# Tuning a nanobody against an Alba-like domain from Ogataea

The target, an Alba-like domain-containing DNA/RNA-binding protein from Ogataea: MDEAVLKHLQRVPNLEQVVVRKNDGIKEKLDVLLSKCEQTPANIVLMAENEGIQKLLTIVEIMKRKHPTHQQFNKLTYREKSREASGPQDELRLQKPIKMPILYIYLHIGTDDSKTIDMDELKSQLADADWSCQSSSN

The starting nanobody: QVQLVESGGGLVQAGGSLRLSCAASRSIAGFFFMGWYRQAPGKQRELVADISRKGYTIYADSVKGRFTIARDNAKNTAYLQMNSLKPEDTAVYYCNALSLDGGPLELWGQGTQVTVSS

This is the structural model for those sequences.
């Protein structure tokens, strides 16, 4: 994971970091993640690139459905892929680099009765770093 | 093919009690969660209670203190004891299981109606 992105979460205690790849087993990932959530509050940052993003979203939706008390923060970033060489027009009409999307999701699951995190301060810091807070329900 | 069979629904007066059962057609030891969701007319299906294979329980805030979920792996059955029932508990209750072993990821029962009259 990008260290600059992880720096935004450096004050979060016991942060579990999970990379989701397109070929990963959903059941294996859920077994680990749901087991982590049996010790609340649970703090998890998940990351997926490009084709893995769909699987990441599926995993997160299942986790949220099983844990109604949660907060979700999203950060979409990009990295550049190599451009394919094109025909004789390359010198005159260079195409922009292909941007590969990278999605980060931070989940805070459960209630923090020990108040180990100032969630209002964290929300403000994440908003300043272009994370979006996703509403679950009113 | 695994099936979940719900029972125990019905009509009850406010303040009364019901006990829901959900029996699985095979061992539930490998189910990470067994539990119930409910859906009232015009509302989205919502989690009521879940219990993990290790006994960790999750309850909706609206049912905490009134409902108790239990899991009996020897009988391949989960139970939802519903006490102090209110008219707002009226819904179709669906048994749900999250299976992380073989077969489908999620299993749903057909639903049982719970109606709480004033």
């Amino acid at each position: 994971m990008d260290e600059a992105v992880l720096k935004h979460l450096q004050r979060v205690p016991n942060l579990e970091q999970v990379v989701v790849r397109k070929n990963d087993g959903i059941k294996e990932k859920l077994d680990v993640l749901l087991s982590k959530c049996e010790q609340t509050p649970a703090n998890i940052v998940l990351m997926a690139e490009n084709e893995g993003i769909q699987k990441l979203l599926t995993i997160v939706e299942i986790m949220k459905r099983k844990h109604p008390t949660h907060q979700q923060f999203n950060k979409l970033t990009y990295r550049e892929k190599s451009r394919e060489a094109s025909g004789p027009q390359d010198e005159l009409r260079l195409q922009k680099p292909i941007k590969m999307p990278i999605l980060y999701i931070y989940l805070h699951i459960g209630t923090d009765d020990s108040k180990t995190i100032d969630m209002d301060e964290l929300k403000s810091q994440l908003a300043d770093a272009d994370w979006s807070c996703q509403s679950s329900s009113n | 093919q695994v099936q979940l069979v719900e029972s125990g629904g019905g009509l009850v007066q406010a303040g009364g009690s019901l006990r829901l059962s959900c029996a699985a057609s095979r061992s539930i030891a490998g189910f990470f969660f067994m539990g119930w969701y409910r859906q009232a007319p015009g509302k989205q299906r919502e989690l009521v209670a879940d219990i993990s294979r290790k006994g960790y329980t999750i309850y909706a805030d609206s049912v905490k203190g009134r409902f108790t979920i239990a899991r009996d792996n020897a009988k391949n059955t989960a139970y939802l004891q519903m006490n102090s029932l209110k008219p707002e508990d009226t819904a179709v209750y669906y048994c749900n299981a999250l299976s992380l072993d073989g077969g489908p990821l999620e299993l749903w029962g057909q639903g049982t109606q719970v109606t709480v009259s004033s």

The site is mostly helical. One stretch of the target, from I26 to E38, sets greasy L30 and L34 among charged K27, D31 and E38. Another supplies T58, I62, R65 and K66, followed by H67 and P68 in a loop. At the start, the binder's F32 and F33 cover target L34, its L100 lies across K27, L30 and D31, and its D50 and E106 pair with K66 and R65, respectively.

Every structure and binding outcome here comes from computation, not measurement. Residues are numbered sequentially along each chain, with no antibody numbering scheme. Each round makes swaps in the current lead, the best binder so far, and is judged against it.

## Round 1: S52L and S99V

Q: Binder S52, in CDR2, hydrogen-bonds to target E38, while S99, in CDR3, grazes target K27. Do S52L and S99V together raise, lower or preserve binding?

A: They lower predicted binding sharply, and the variant cannot be placed reliably. Leucine has no way to keep the hydrogen bond, though either swap could be responsible. The starting design remains the lead.

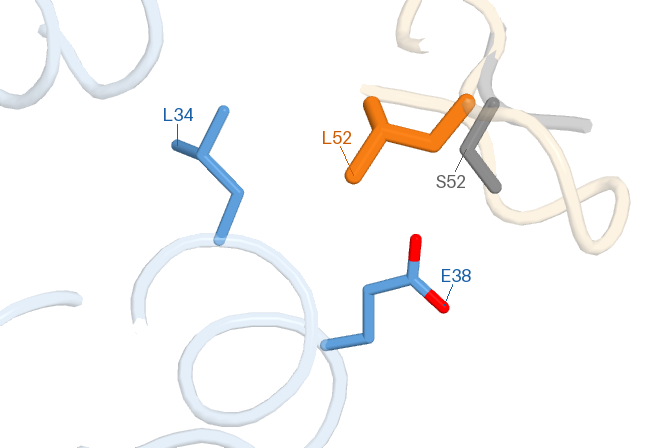
S52L overlaid on the earlier pose near target L34 and E38, with the old side chain gray, the new one orange and target residues blue. Here and below, any dashes link polar atoms that lie close in one sampled model; the description keeps to bonds found in a majority of the models.

## Round 2: K54W

Q: Binder K54, in CDR2, only brushes target E38. Does the K54W variant gain or lose affinity?

A: It loses a great deal of predicted affinity, and no dependable complex emerges. Perhaps this pose has no room for tryptophan, or benefits from a positive charge near E38. The swap is dropped.

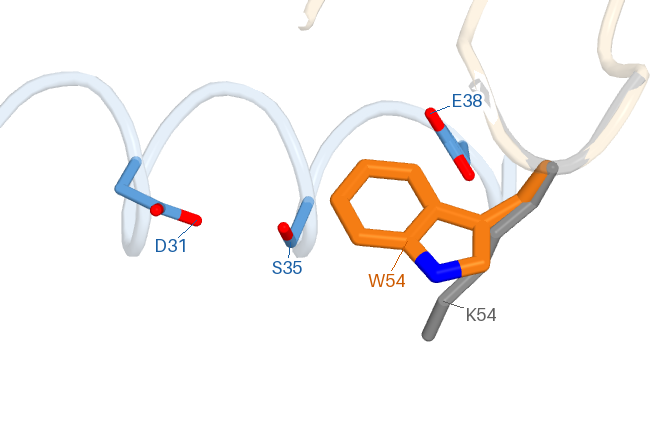
K54W overlaid on the earlier pose, with target D31, S35 and E38.

## Round 3: D50G and S99T

Q: Binder D50, in CDR2, forms a salt bridge with target K66, and S99 grazes target K27. Are D50G and S99T worth making?

A: Probably not. Binding is predicted to fall steeply, and the pose becomes uncertain. The lost salt bridge is the natural suspect, but S99T cannot be cleared. Neither is kept.

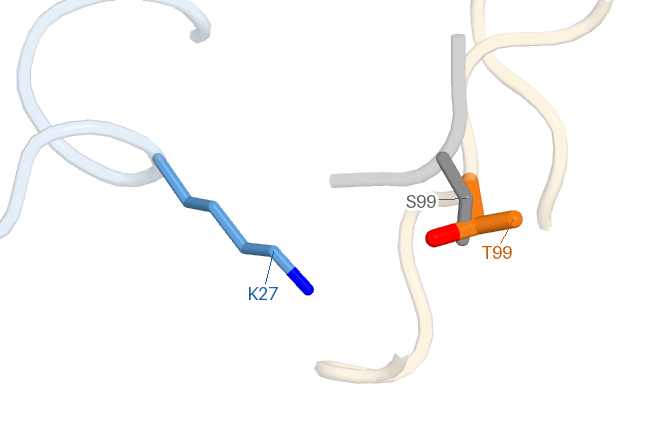
S99T overlaid on the earlier pose beside target K27.

## Round 4: Y56E and P104A

Q: Binder Y56, in CDR2, rests against target E38, and P104, in CDR3, just reaches target K27. Any binding benefit from Y56E with P104A?

A: None. The pair is a predicted liability and is dropped. E56 touches target L34 but sits near E38, where like charges probably repel, and A104 makes no lasting contact. The binder shifts, moving its F32 toward target K27, L30 and D31 and breaking its S52 bond to E38.

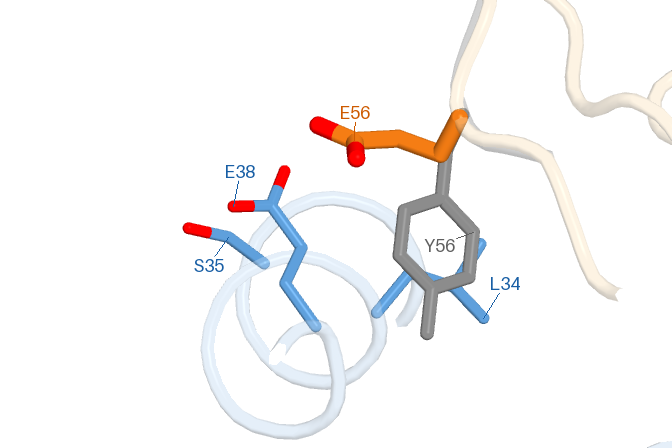
Y56E with target L34, S35 and E38, the old binder overlaid on the new pose.

## Round 5: F32H and G102E

Q: Binder F32, in CDR1, lies against target L34 and S35, while G102, in CDR3, skims target K27. Do F32H and G102E raise, lower or preserve binding?

A: They lower it greatly in the prediction, leaving no trustworthy pose. Histidine may cover L34 less well, or CDR3 may miss glycine's flexibility. The lead stands.

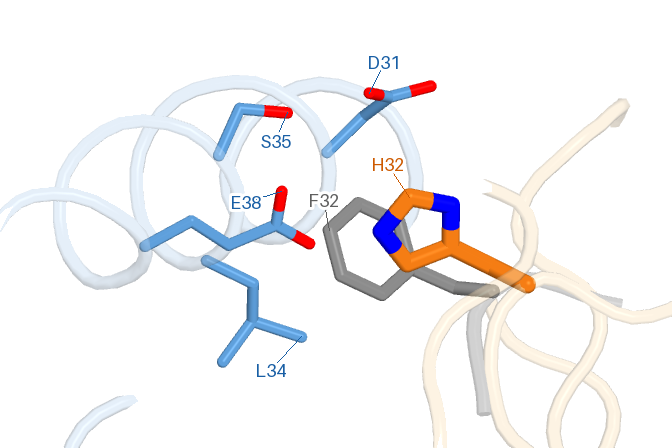
F32H overlaid on the earlier pose, with target D31, L34, S35 and E38.

## Round 6: F32K and Y56R

Q: Binder F32 covers target L34 and S35, and Y56 leans on target E38. Does the variant with F32K and Y56R gain or lose affinity?

A: It loses heavily in computed affinity, with no clear docking position. Positive charges might seem to suit the nearby acids, but giving up both aromatic rings likely costs more. Both swaps are discarded.

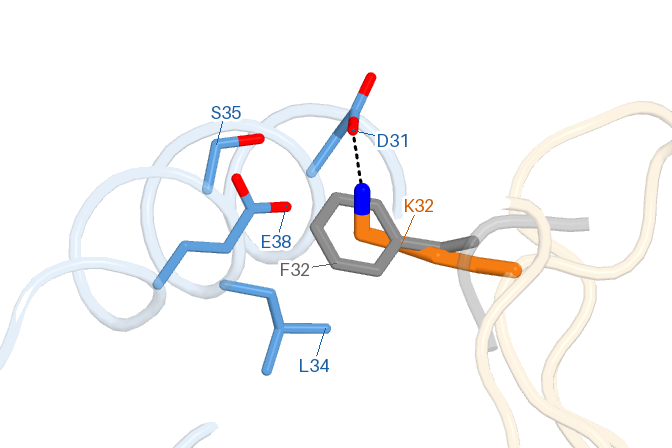
F32K beside target D31, L34, S35 and E38.

## Round 7: S52N

Q: Binder S52 donates a hydrogen bond to target E38. Is S52N alone worth a try?

A: Probably not, as binding is predicted to fall. Asparagine still bonds to E38, so the contacts do not explain the decline. Serine stays.

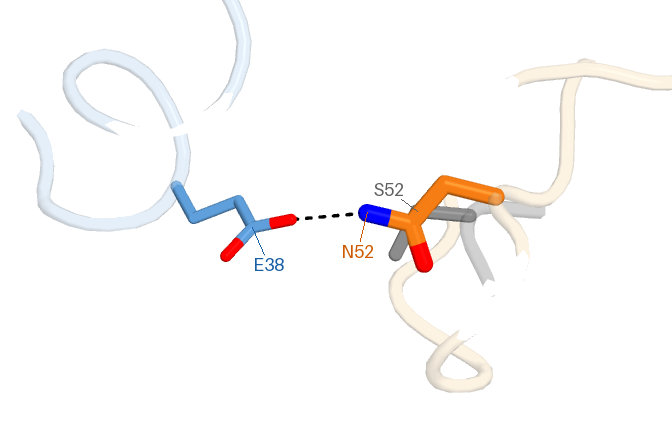
S52N next to target E38.

## Round 8: I58G

Q: Binder I58, in CDR2, lightly touches target K66, H67 and P68. Any binding benefit from I58G?

A: None. It is a large predicted liability, and the complex no longer settles convincingly. Isoleucine may support the shape of CDR2 as well as the edge of the interface, which glycine would do poorly. I58 stays.

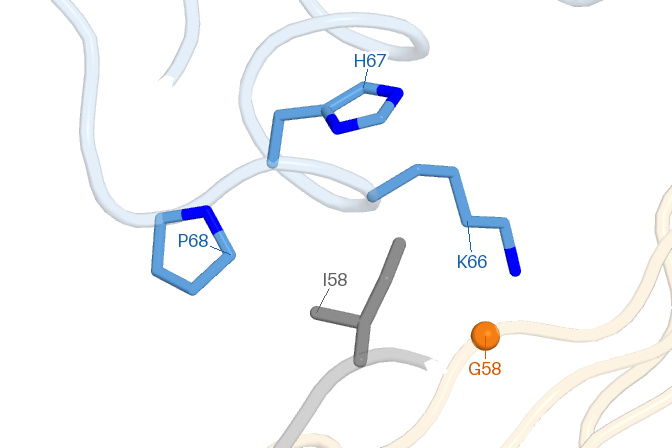
I58G near target K66, H67 and P68.

## Round 9: S52K

Q: Binder S52 still has its hydrogen bond to target E38. Does S52K raise, lower or preserve binding?

A: It lowers modelled binding and is dropped. Lysine lies against E38 without forming a salt bridge, and binder F32 loses touch with target S35. With the asparagine result, this suggests that the present pose prefers a small side chain here.

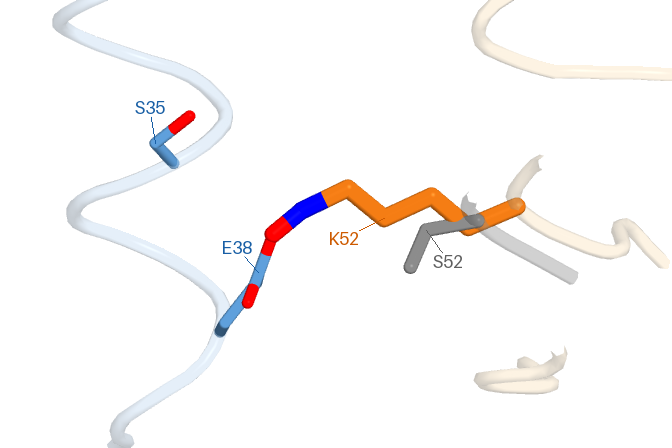
S52K with target S35 and E38.

## Round 10: F32L

Q: Binder F32 sits over target L34 and S35. Does the F32L variant gain or lose affinity?

A: It loses much of its predicted affinity and has no reliable pose. Leucine is greasy too, so the broad, flat shape of the ring probably matters. The starting design still leads.

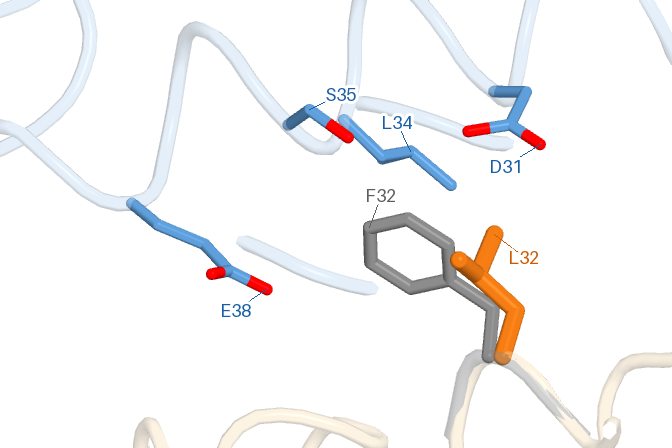
F32L overlaid on the earlier pose, with target D31, L34, S35 and E38.

## Round 11: F32Y and R53D

Q: Binder F32 contacts target L34 and S35, and R53, in CDR2, forms a salt bridge with target D31. Are F32Y and R53D worth making?

A: Probably, yes. A gain in binding is predicted, and this variant becomes the current lead.

The pose shifts. Y32 spreads over target K27, L30, D31 and L34, hydrogen-bonding to both the side chain and backbone of D31. D53 pairs with target K27, despite sitting near the like-charged D31, and binder K54 takes over the salt bridge to D31. The binder gives up its S52 bond to E38 and its framework Y37 bond to K66. A ring that also hydrogen-bonds plausibly suits this mixed surface, but the two swaps cannot be credited separately.

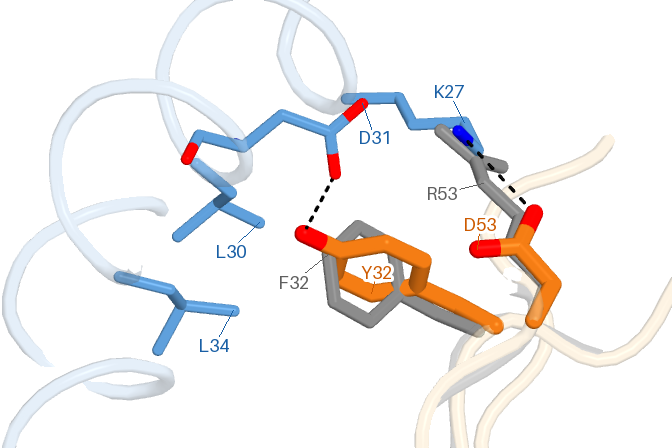
F32Y and R53D with target K27, L30, D31 and L34, the old binder overlaid on the new pose.

## Round 12: S52N and P104V

Q: Binder S52 now has no persistent partner, and P104 rests on target T58. Any binding benefit from S52N with P104V?

A: Yes, a predicted benefit, and both join the lead. N52 brushes target D31 and L34, while V104 lightly meets target I26, T58 and I62. Such faint contacts explain little. S52N hurt in round 7, so either the new pose accommodates it or valine outweighs its cost.

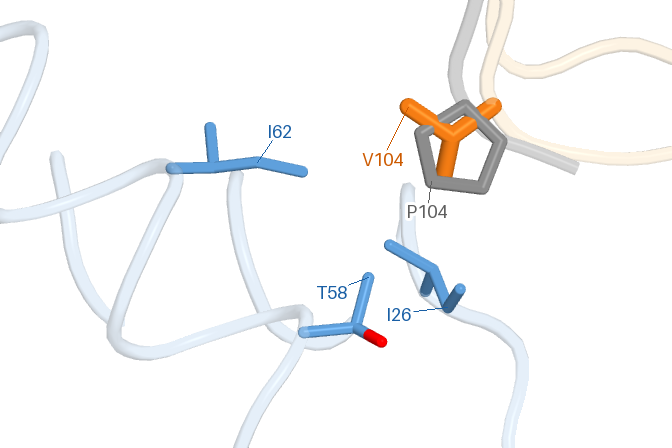
P104V among target I26, T58 and I62.

## Round 13: Y56F and L100R

Q: Binder Y56 lies against target L34 and E38, and L100, in CDR3, against target I26 and K27. Do Y56F and L100R raise, lower or preserve binding?

A: They lower predicted binding severely, and the placement is no longer credible. Arginine would bring positive charge near K27, while phenylalanine lacks tyrosine's hydroxyl. Either could matter, and neither is kept.

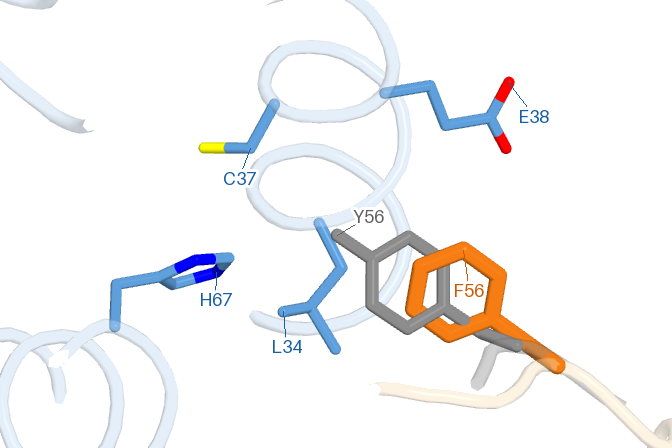
Y56F with target L34, C37, E38 and H67.

## Round 14: K54W

Q: Binder K54 now forms a salt bridge with target D31 and sits near the like-charged K27. Does K54W gain or lose affinity in this setting?

A: It gains predicted affinity and becomes the current lead. W54 hydrogen-bonds to target D31 and covers L34, S35 and E38, while binder Y56 picks up target C37 and H67. The same swap fared badly in round 2. The shifted pose probably offers the ring a surface to lie on, and removing the charge near K27 may help too.

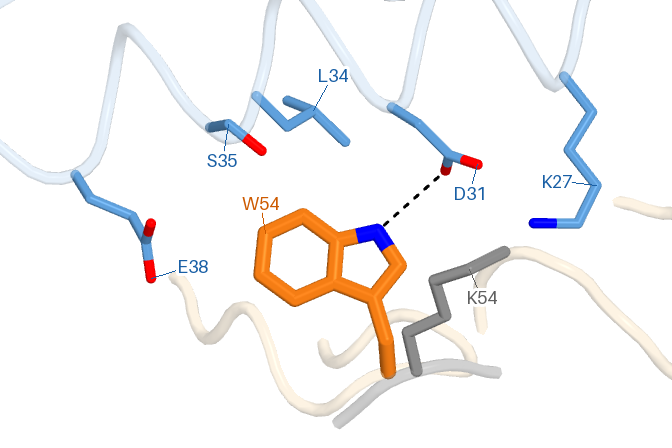
K54W with target K27, D31, L34, S35 and E38.

## Round 15: D53H and W54K

Q: Binder D53 pairs with target K27 and sits near D31, while W54 bonds to D31 and covers L34, S35 and E38. Are D53H and W54K worth making?

A: Probably not. Binding is expected to fall, so the lead holds. H53 hydrogen-bonds to target D31, K54 restores its salt bridge there, and binder D101 pairs with target K27. These links apparently cannot repay the loss of tryptophan's coverage and D53's salt bridge. Binder Y56 also loses its packing against H67.

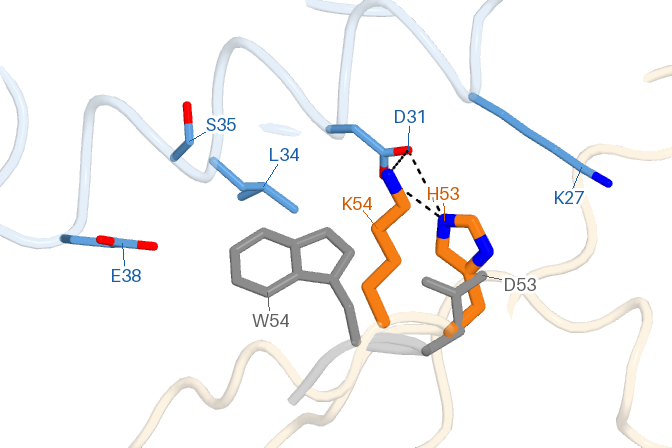
W54K and D53H with target K27, D31, L34, S35 and E38.

## Round 16: Y32Q and F33Y

Q: Binder Y32 spans target K27, L30, D31 and L34 and bonds to D31, while its CDR1 neighbor F33 touches target L34 and K66. Any binding benefit from Y32Q with F33Y?

A: None. The pair is a major predicted liability and is discarded. Q32 touches only K27. Y33 keeps its contacts and adds a bond to D31, but binder W54 slips off L34 and E38. Losing the ring at 32 is the likelier cause, though it is not isolated here.

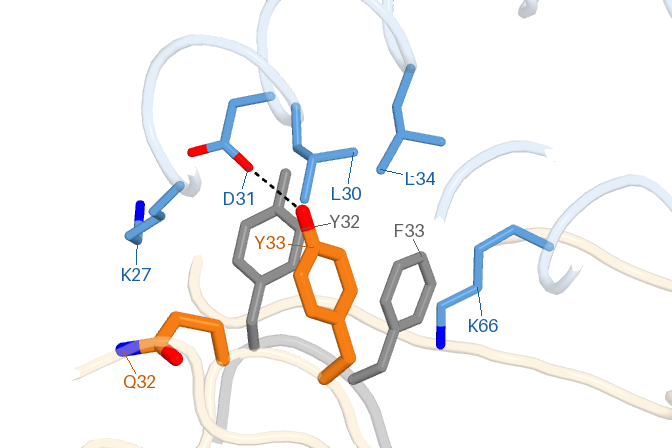
Y32Q and F33Y with target K27, L30, D31, L34 and K66.

## Round 17: A29S and G102P

Q: Neither binder A29, in CDR1, nor G102, in CDR3, makes consistent contact with the target. Do A29S and G102P raise, lower or preserve binding?

A: They roughly preserve predicted binding. The new residues also stay clear of the target, which likely explains the indifference. The lead is unchanged.

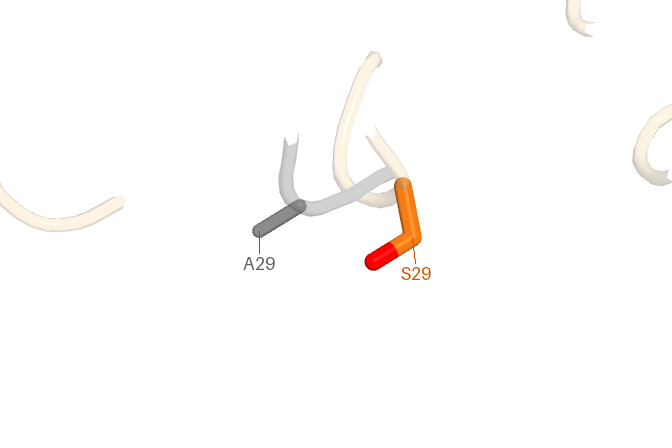
A29S, with no target residue close enough to be drawn.

## Round 18: Y56M

Q: Binder Y56 nestles against target L34, C37, E38 and H67, and hydrogen-bonds to H67. Does the Y56M variant gain or lose affinity?

A: It loses predicted affinity and is dropped. Methionine retains only L34, although binder Y37 regains its bond to target K66. Tyrosine's ring and hydroxyl together seem to fit this corner better than a flexible, greasy chain.

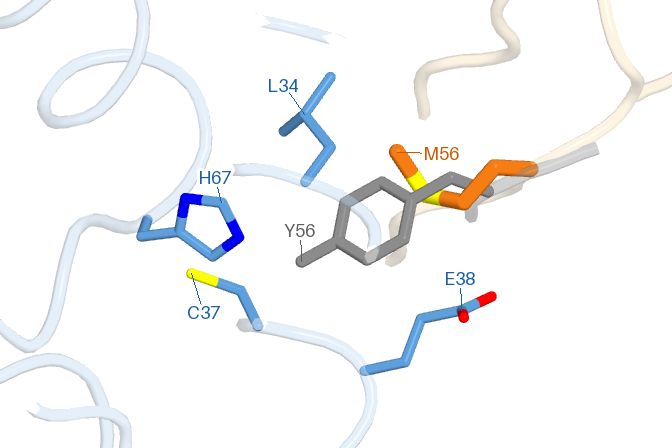
Y56M with target L34, C37, E38 and H67.

## What this target wants

The best design is the round 14 lead, carrying F32Y, S52N, R53D, K54W and P104V. Its modelled interface is confident, and its predicted binding is far better than at the start.

The final sequence: QVQLVESGGGLVQAGGSLRLSCAASRSIAGFYFMGWYRQAPGKQRELVADINDWGYTIYADSVKGRFTIARDNAKNTAYLQMNSLKPEDTAVYYCNALSLDGGVLELWGQGTQVTVSS

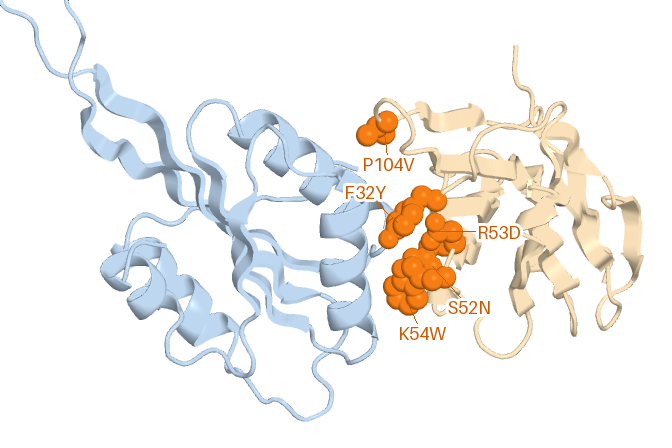
The whole final complex, with the target pale blue, the binder pale orange and side chains that differ from the start as orange spheres.

The predictions favor aromatic rings around target L34, especially ones that can also hydrogen-bond. Binder Y32 and W54 both bond to target D31, Y56 reaches target H67, and F33 spans L34 and K66.

Around those rings, the favored design meets the target's positive charges with acids: binder D53 with K27, D50 with K66 and E106 with R65. Greasy side chains complete the surface, with binder L98 and V104 on target I62, L100 on I26 and K27, and L47 and I58 on K66. Several of these were never changed alone, so their individual value is uncertain.

The predictions argue against leucine at binder position 32, methionine at 56 and glycine at 58. Variants with a charge at 32, 56 or 100, or without the acid at 50, also fared worse, though always alongside a second swap. Position 54 depends on its setting: tryptophan is favored only in the later lead, after the pose has shifted, so a rejected swap can deserve another look once the binder moves.